# Recognizing a helix, a loop and a strand: a nanobody against a UPF0102 protein

A surface that mixes hydrocarbon side chains, acidic groups and exposed backbone poses a problem of compensation: a binder must cover the nonpolar parts while replacing the hydrogen bonds that the polar parts made with water. The UPF0102 protein A2731_02300, from Candidatus Buchananbacteria, presented such a surface to a nanobody. All structures and outcomes here came from computation, with no affinity measured.

Target sequence: MSNNKKIGKSGERIAKWYFKNRGYQILETNYHTRQGEIDIICKKDMELVFVEVKTRTSTSFGYPEQAINEQKQKHLAEAIEKFVSEYQGQIELIRIDAICIQLNSHGKASIKHFENIIQDTNHNDFEN

Starting nanobody: EVQLVESGGGLVQAGGSLRLSCVASGITLSSPYQAWYRQPPGNERDWVATIYRDKPFYADSVKGRFTVSRDNAKNTLYLQMNSLEPEDTATYYCWDLASFIWGQGTLVTVSS

Modelled complex:
Amino acid sequence: MSNNKKIGKSGERIAKWYFKNRGYQILETNYHTRQGEIDIICKKDMELVFVEVKTRTSTSFGYPEQAINEQKQKHLAEAIEKFVSEYQGQIELIRIDAICIQLNSHGKASIKHFENIIQDTNHNDFEN
Amino acid sequence: EVQLVESGGGLVQAGGSLRLSCVASGITLSSPYQAWYRQPPGNERDWVATIYRDKPFYADSVKGRFTVSRDNAKNTLYLQMNSLEPEDTATYYCWDLASFIWGQGTLVTVSS
Repeated sequence: MSNNKKIGKSGERIAKWYFKNRGYQILETNYHTRQGEIDIICKKDMELVFVEVKTRTSTSFGYPEQAINEQKQKHLAEAIEKFVSEYQGQIELIRIDAICIQLNSHGKASIKHFENIIQDTNHNDFEN
Repeated sequence: EVQLVESGGGLVQAGGSLRLSCVASGITLSSPYQAWYRQPPGNERDWVATIYRDKPFYADSVKGRFTVSRDNAKNTLYLQMNSLEPEDTATYYCWDLASFIWGQGTLVTVSS
């Protein structure tokens, strides 16, 4: 019987494989700062991508909410800025993505990749 | 408290020029990464230009026509837009890595 830590490590391994297979170079995993942690940092050409990995084994409907609360956004911003300030390569575009991985009881993985998940919390849409 | 305010938009005929400004308050534009985006009517926000450690980068559609720059003394990011085309019509937004906040944008309309 897998525990939550073993399940989380499997999800992160799958996420790394997912991005490698799409031509991304993995720069860091589990990048730690005093304020926060980034699960995967990768790049393709001059596009730098910061990835939040979510793993679950539930058969429940739906995927986790991709939105990041305001406190988590601040910690993420600080960690990203620290990495970028030390990064020696060229950057045209920064993305923050989420990747959701659902493991079923037969060992199969379902992968859902959400690009550019940062939302403007102070903006309204025309639909409002 | 932290604010990015875009200005300088307006109506201009094709072939014309505009200079957009993005003034930051409550934060210093000291992070190494700032960018301009635009949102054409009815479409998603698209990347336009980046200034990264004082080196500019541009989307292919604006290369050679637009110039991004930053004045640290005025805490202001600029976008000089020359040879404007109707396809450049959009609301323009600036973005700074440290703030994670978008401003309200400034509308640019290019008539043929």

Numbering runs sequentially along each chain rather than by an antibody scheme. Every change was made in the nanobody, on the current lead, which at first was the starting design.

## The strand and the helix face

Under Tyr33Phe/Thr50Arg, predicted affinity fell steeply. Tyr33 in CDR1 had lain along target residues Ile91 to Ile94, hydrogen bonding to the backbone of Glu92 and Ile94, while Thr50 in CDR2 also bonded to the Glu92 backbone. Removing one hydroxyl and replacing the other with a long cation may have undone this arrangement; no reliable complex emerged.

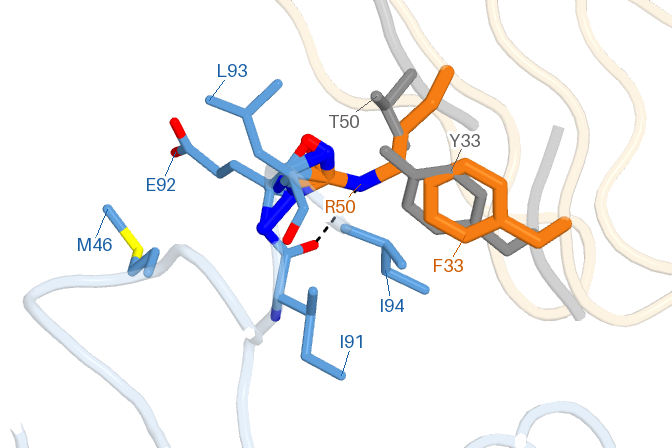
Tyr33Phe/Thr50Arg beside target Met46 and Ile91 to Ile94, with old side chains gray, new ones orange and target residues blue. These views use one predicted model apiece and draw its polar contacts as dashes; the text follows the consensus of the predictions, so the two can differ.

I'd call Tyr52Leu/Leu97Phe a heavy loser for predicted binding. Tyr52 had bonded to the backbone of target Gly89 and covered Gln90 and Ile91, while Leu97 in CDR3 rested on target Val84 and Ile94. Both replacements were hydrophobic, but their shapes may have fitted poorly, and the variant could not be placed with confidence.

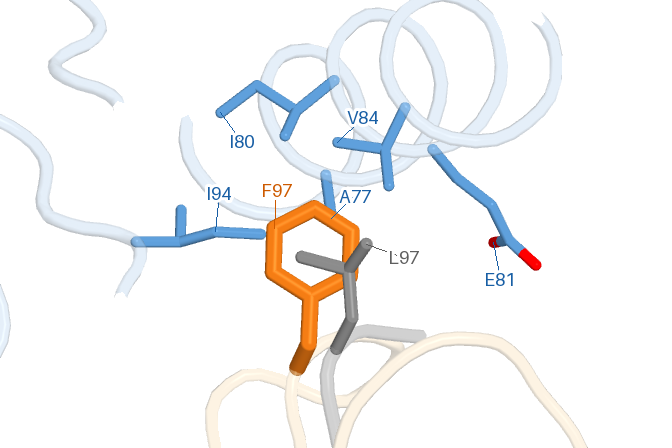
Leu97Phe near target Ile80, Val84 and Ile94.

With Phe57His/Phe100Leu, engagement was predicted to be enhanced, and this variant became the current lead. His57 kept target Gln90 and Glu92 but released Met46. Leu100 kept target Ala77, Ile96 and Ile118, exchanging Ile80 for Gln73. Elsewhere, the nanobody's Trp95 reached target Ile94, and Tyr52 shifted its bonding from target Gly89 to Val84. Smaller side chains perhaps let the surfaces settle together, though neither change was tested alone.

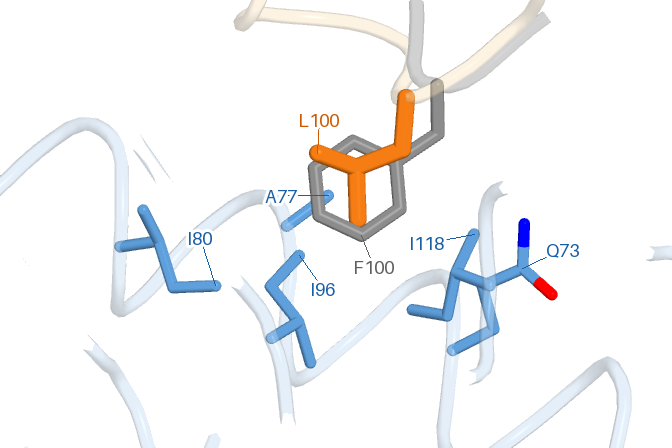
Phe100Leu among target Gln73, Ala77, Ile80, Ile96 and Ile118.

Taking on Tyr33Val/Tyr52Val resulted in a large loss of modelled binding. The two tyrosines had flanked target Ile91 and bonded to nearby backbone. Valine offers neither their reach nor their hydroxyl, which may explain why no dependable complex formed.

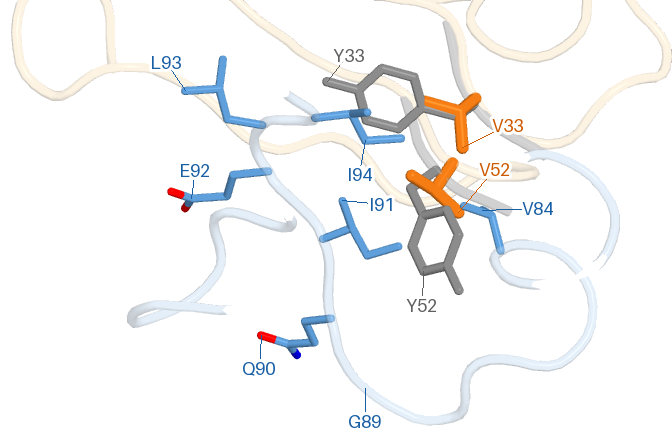
Tyr33Val/Tyr52Val, laid onto the earlier design's pose, near target Val84 and Gly89 to Ile94.

Consider Trp95Leu/Ala98Asp, which greatly worsened predicted binding. Trp95 had covered target Ile94, and Ala98 had grazed target Ala77 and Glu81. The new geometry was uncertain, but a smaller cover and a carboxylate near Glu81 were both plausible liabilities.

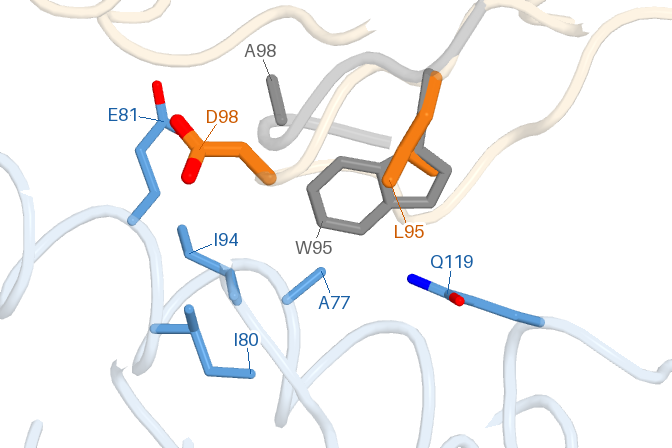
Trp95Leu/Ala98Asp, laid onto the earlier design's pose, near target Ala77, Glu81 and Ile94.

Given Tyr33Ser/Leu100Tyr, the variant was expected to fall far short of the current lead. Serine could hardly span the stretch that Tyr33 had covered, and tyrosine brought a hydroxyl toward Leu100's nonpolar partners, target Ile96 and Ile118. Without a credible complex, neither explanation could be singled out.

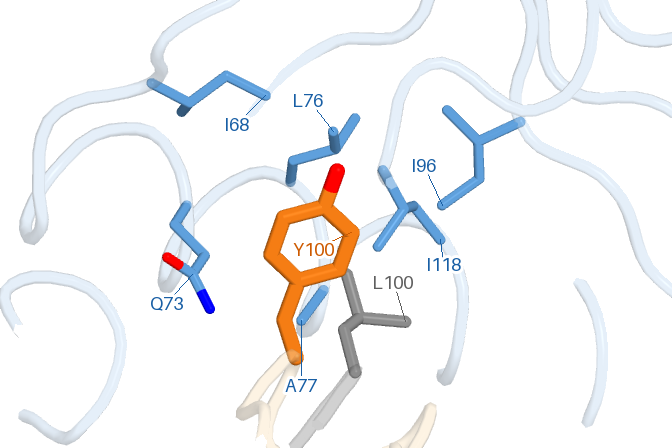
Leu100Tyr near target Gln73, Ala77, Ile96 and Ile118.

## The end of the helix and its acidic flank

Under Arg53Leu, predicted affinity moved downward. Arg53 in CDR2 had hydrogen bonded to the backbone of target Val84, Ser85 and Tyr87. A helix ends in unpaired carbonyls, natural partners for a guanidinium group. Leucine could not serve them and made no lasting contact; new packing between the nanobody's Pro32 and target Glu81 evidently did not compensate.

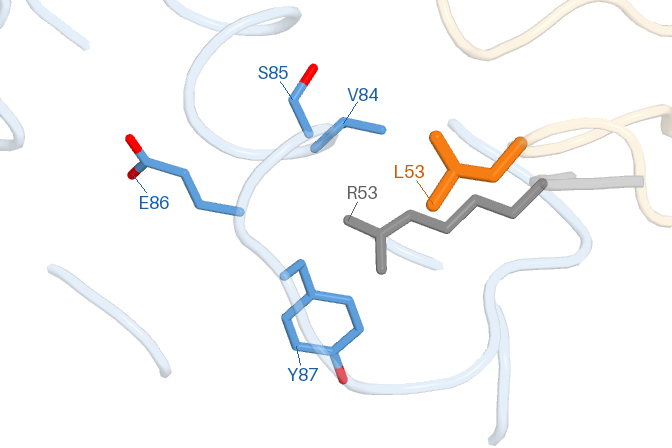
Arg53Leu beside target Val84 to Tyr87.

I'd call Ser31His roughly neutral for predicted binding, and it was not retained. Ser31 had only brushed target Glu81, whereas histidine packed against it and formed a hydrogen bond. Such a bond may merely repay the cost of displacing water.

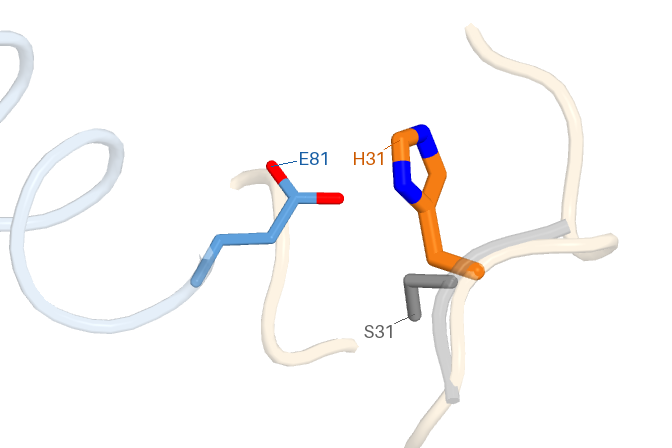
Ser31His beside target Glu81.

With Pro32Asp/Tyr52Val, engagement was predicted to be impaired. Pro32 had rested on target Val84; aspartate touched Ser85 but put a negative charge near Glu81. Val52 kept target Ile91 while losing Val84 and the tyrosine's backbone bonds. Although the nanobody's Ser30 gained a bond to Glu81, Trp47 and Arg53 each lost one, suggesting a wider loosening.

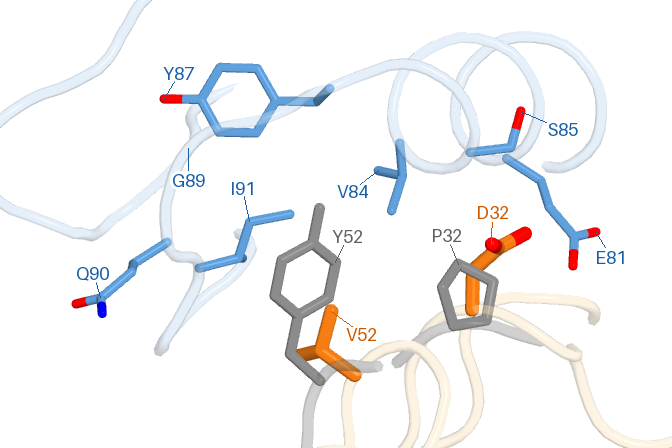
Pro32Asp/Tyr52Val near target Glu81, Val84, Ser85 and Ile91.

Taking on Tyr52Gly/Leu97Glu brought a severe loss of computed binding, with no trustworthy placement. Glycine removed the ring covering target Val84 and Ile91. Glutamate put a charge where Leu97 had met target Ile80, Val84 and Ile94, next to the acidic Glu81, probably a costly place to bury it.

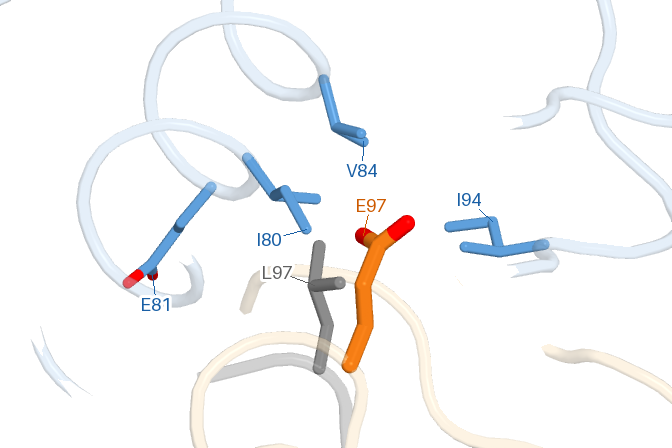
Leu97Glu, laid onto the earlier design's pose, near target Ile80, Glu81, Val84 and Ile94.

Consider Pro32Asn/Tyr52Phe, which improved predicted binding and became the current lead. Asn32 exchanged proline's contact with target Val84 for a hydrogen bond to Glu81, something a neutral amide can offer without aspartate's repulsion. Phe52 gave up the backbone bonds but packed against target Val84, Gln90 and Ile91. The hydroxyl was thus dispensable here, though the gain belonged to the pair.

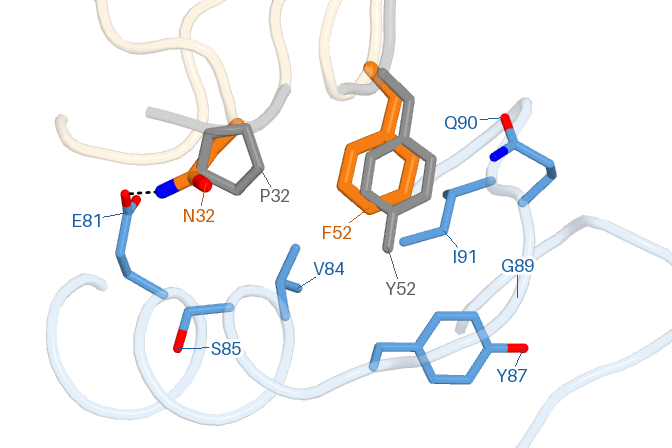
Pro32Asn/Tyr52Phe near target Glu81, Val84, Gln90 and Ile91.

## The loop and the rim

Given Ser30Gly/Thr50Val, the variant was expected to trail the current lead. Gly30 lost a marginal contact with target Glu81. Valine, nearly threonine's shape, still touched target Glu92 but could not bond to its backbone, and the nanobody's Tyr37 and Trp95 lost their hold on target Leu93 and Ile94. The missing hydroxyl seemed the likelier cause, although glycine's flexibility could have contributed.

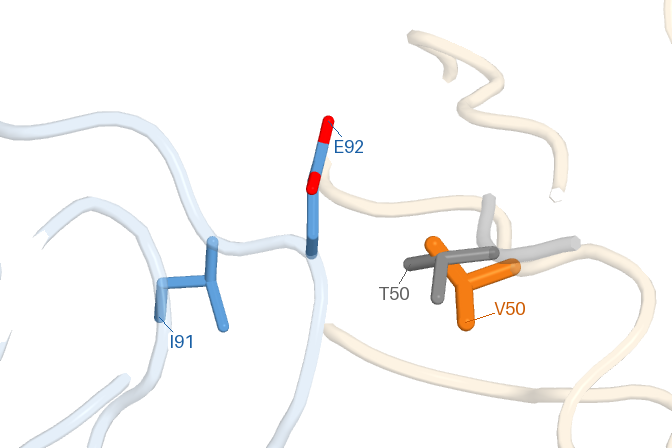
Thr50Val beside target Ile91 and Glu92.

Under Phe52Asn/His57Tyr, predicted affinity hardly moved, and the current lead stood. Asn52 only skimmed the target loop that phenylalanine had covered. Tyr57 kept target Gln90 and Glu92 but lost histidine's bond to Gln90, while the nanobody's Trp95 gained target Gln119. The contacts did not readily explain this tolerance.

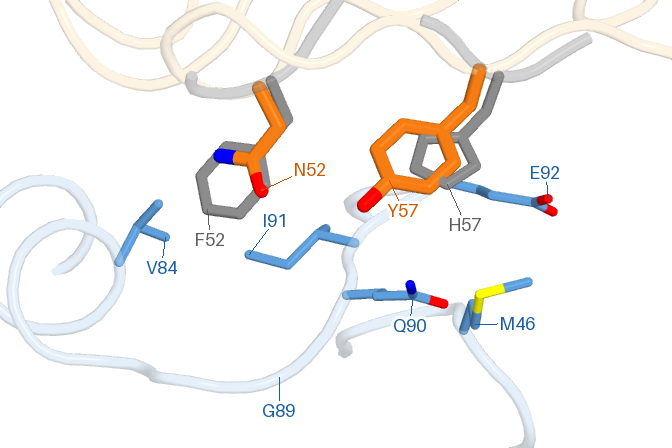
Phe52Asn/His57Tyr near target Val84 and Gly89 to Glu92.

I'd call Ser30Asn about neutral for modelled binding, and it was not carried forward. A glancing contact with target Glu81 became a hydrogen bond, again suggesting that an extra bond to this carboxylate was worth little by itself.

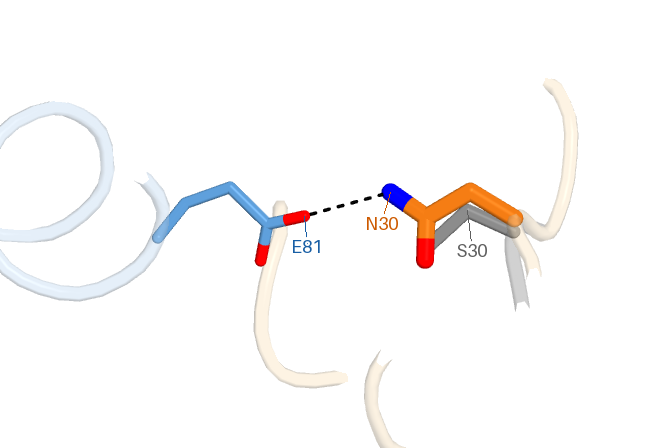
Ser30Asn beside target Glu81.

With Thr50Lys/Lys55Tyr, engagement was predicted to be badly impaired, and the complex was poorly defined. Lys55 had scarcely met target Gln90, whereas Thr50 had bonded to the backbone of target Glu92. Like arginine earlier, lysine may have been too long for that position, despite the acid nearby.

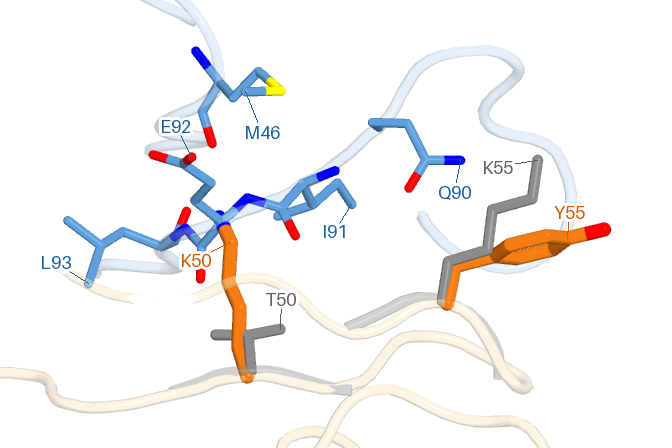
Thr50Lys/Lys55Tyr, laid onto the earlier design's pose, near target Met46 and Gln90 to Leu93.

## Along the helix

Taking on Arg53Pro produced a large loss of predicted binding. The bonds to target Val84, Ser85 and Tyr87 vanished, as did the bond from the nanobody's Asn32 to target Glu81. Proline, like leucine, cannot donate to carbonyls, and its ring may also have distorted CDR2.

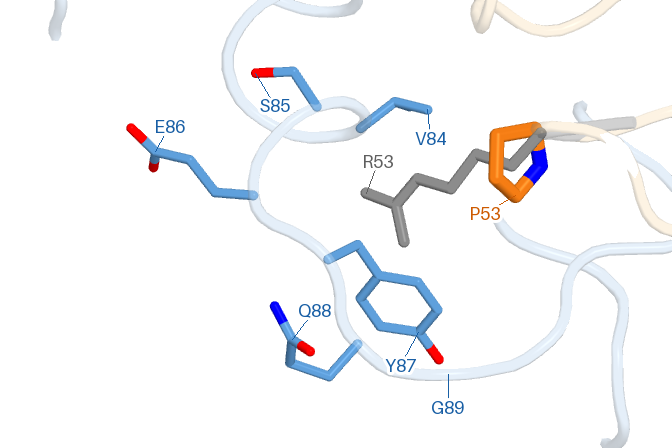
Arg53Pro beside target Val84 to Gly89.

Consider Arg53Glu/Leu97Phe, which sharply worsened computed binding and left no convincing complex. Glutamate would present negative charge to the carbonyls that Arg53 had satisfied, and phenylalanine may have crowded Leu97's seat on target Ile80, Val84 and Ile94.

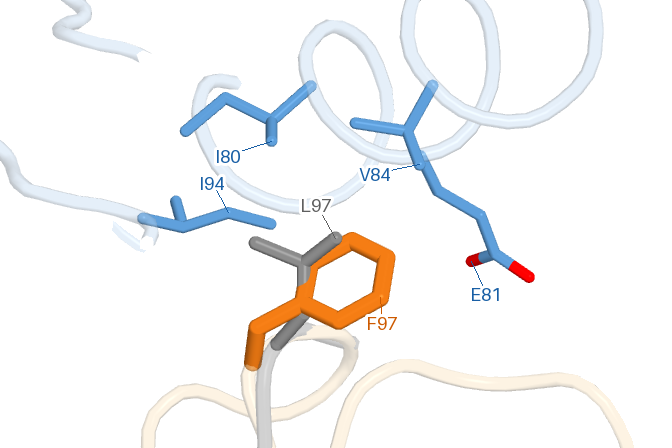
Leu97Phe near target Ile80, Glu81, Val84 and Ile94.

Given Ser31Pro, the variant was expected to surpass the current lead, and it took its place. Ser31 had no persistent contact in that lead, and proline only grazed target Glu81, although the distant Leu100 gained target Ile80. Proline may have stiffened CDR1 in a useful shape, since its direct contact explained little.

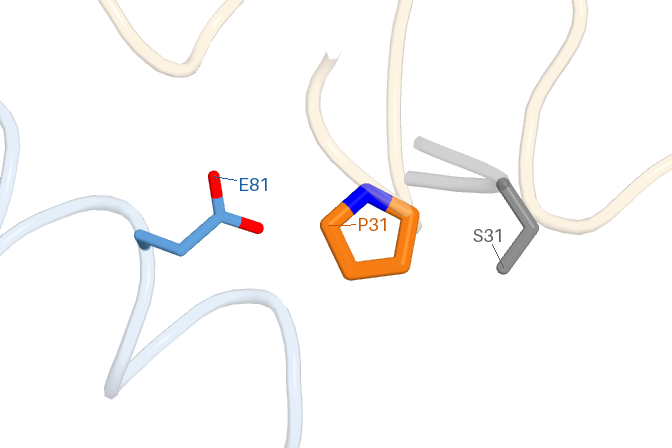
Ser31Pro beside target Glu81.

## The whole interface

This variant was the best overall. Carrying Ser31Pro/Pro32Asn/Tyr52Phe/Phe57His/Phe100Leu, it had a confidently modelled interface and was predicted to bind far better than the starting design.

Final nanobody: EVQLVESGGGLVQAGGSLRLSCVASGITLSPNYQAWYRQPPGNERDWVATIFRDKPHYADSVKGRFTVSRDNAKNTLYLQMNSLEPEDTATYYCWDLASLIWGQGTLVTVSS

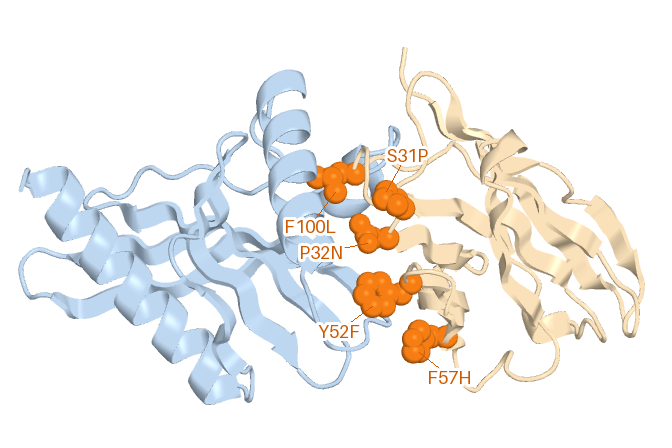
The final complex, with the target pale blue, the nanobody pale orange and side chains that differ from the start as orange spheres.

The predictions favored a binder that satisfied the target's exposed backbone: Arg53 at the helix end, and Tyr33 and the compact Thr50 along the loop and strand. They favored Trp95, Leu97 and Leu100 over the nonpolar patch that includes target Ile80, Val84, Ile94, Ile96 and Ile118. Apart from Arg53, however, these residues were changed only in pairs, leaving their individual weight uncertain.

Against the target loop, Phe52 and His57 served well, although an asparagine and tyrosine pair was tolerated. Near target Glu81, the models favored Pro31 and the neutral donor Asn32, while additional hydrogen bonds from nanobody positions 30 or 31 brought no clear benefit. The predictions argued against losing the donor at nanobody position 53 and, more tentatively, against long cations at 50, phenylalanine at 97, and acidic side chains facing Glu81 or the nonpolar patch.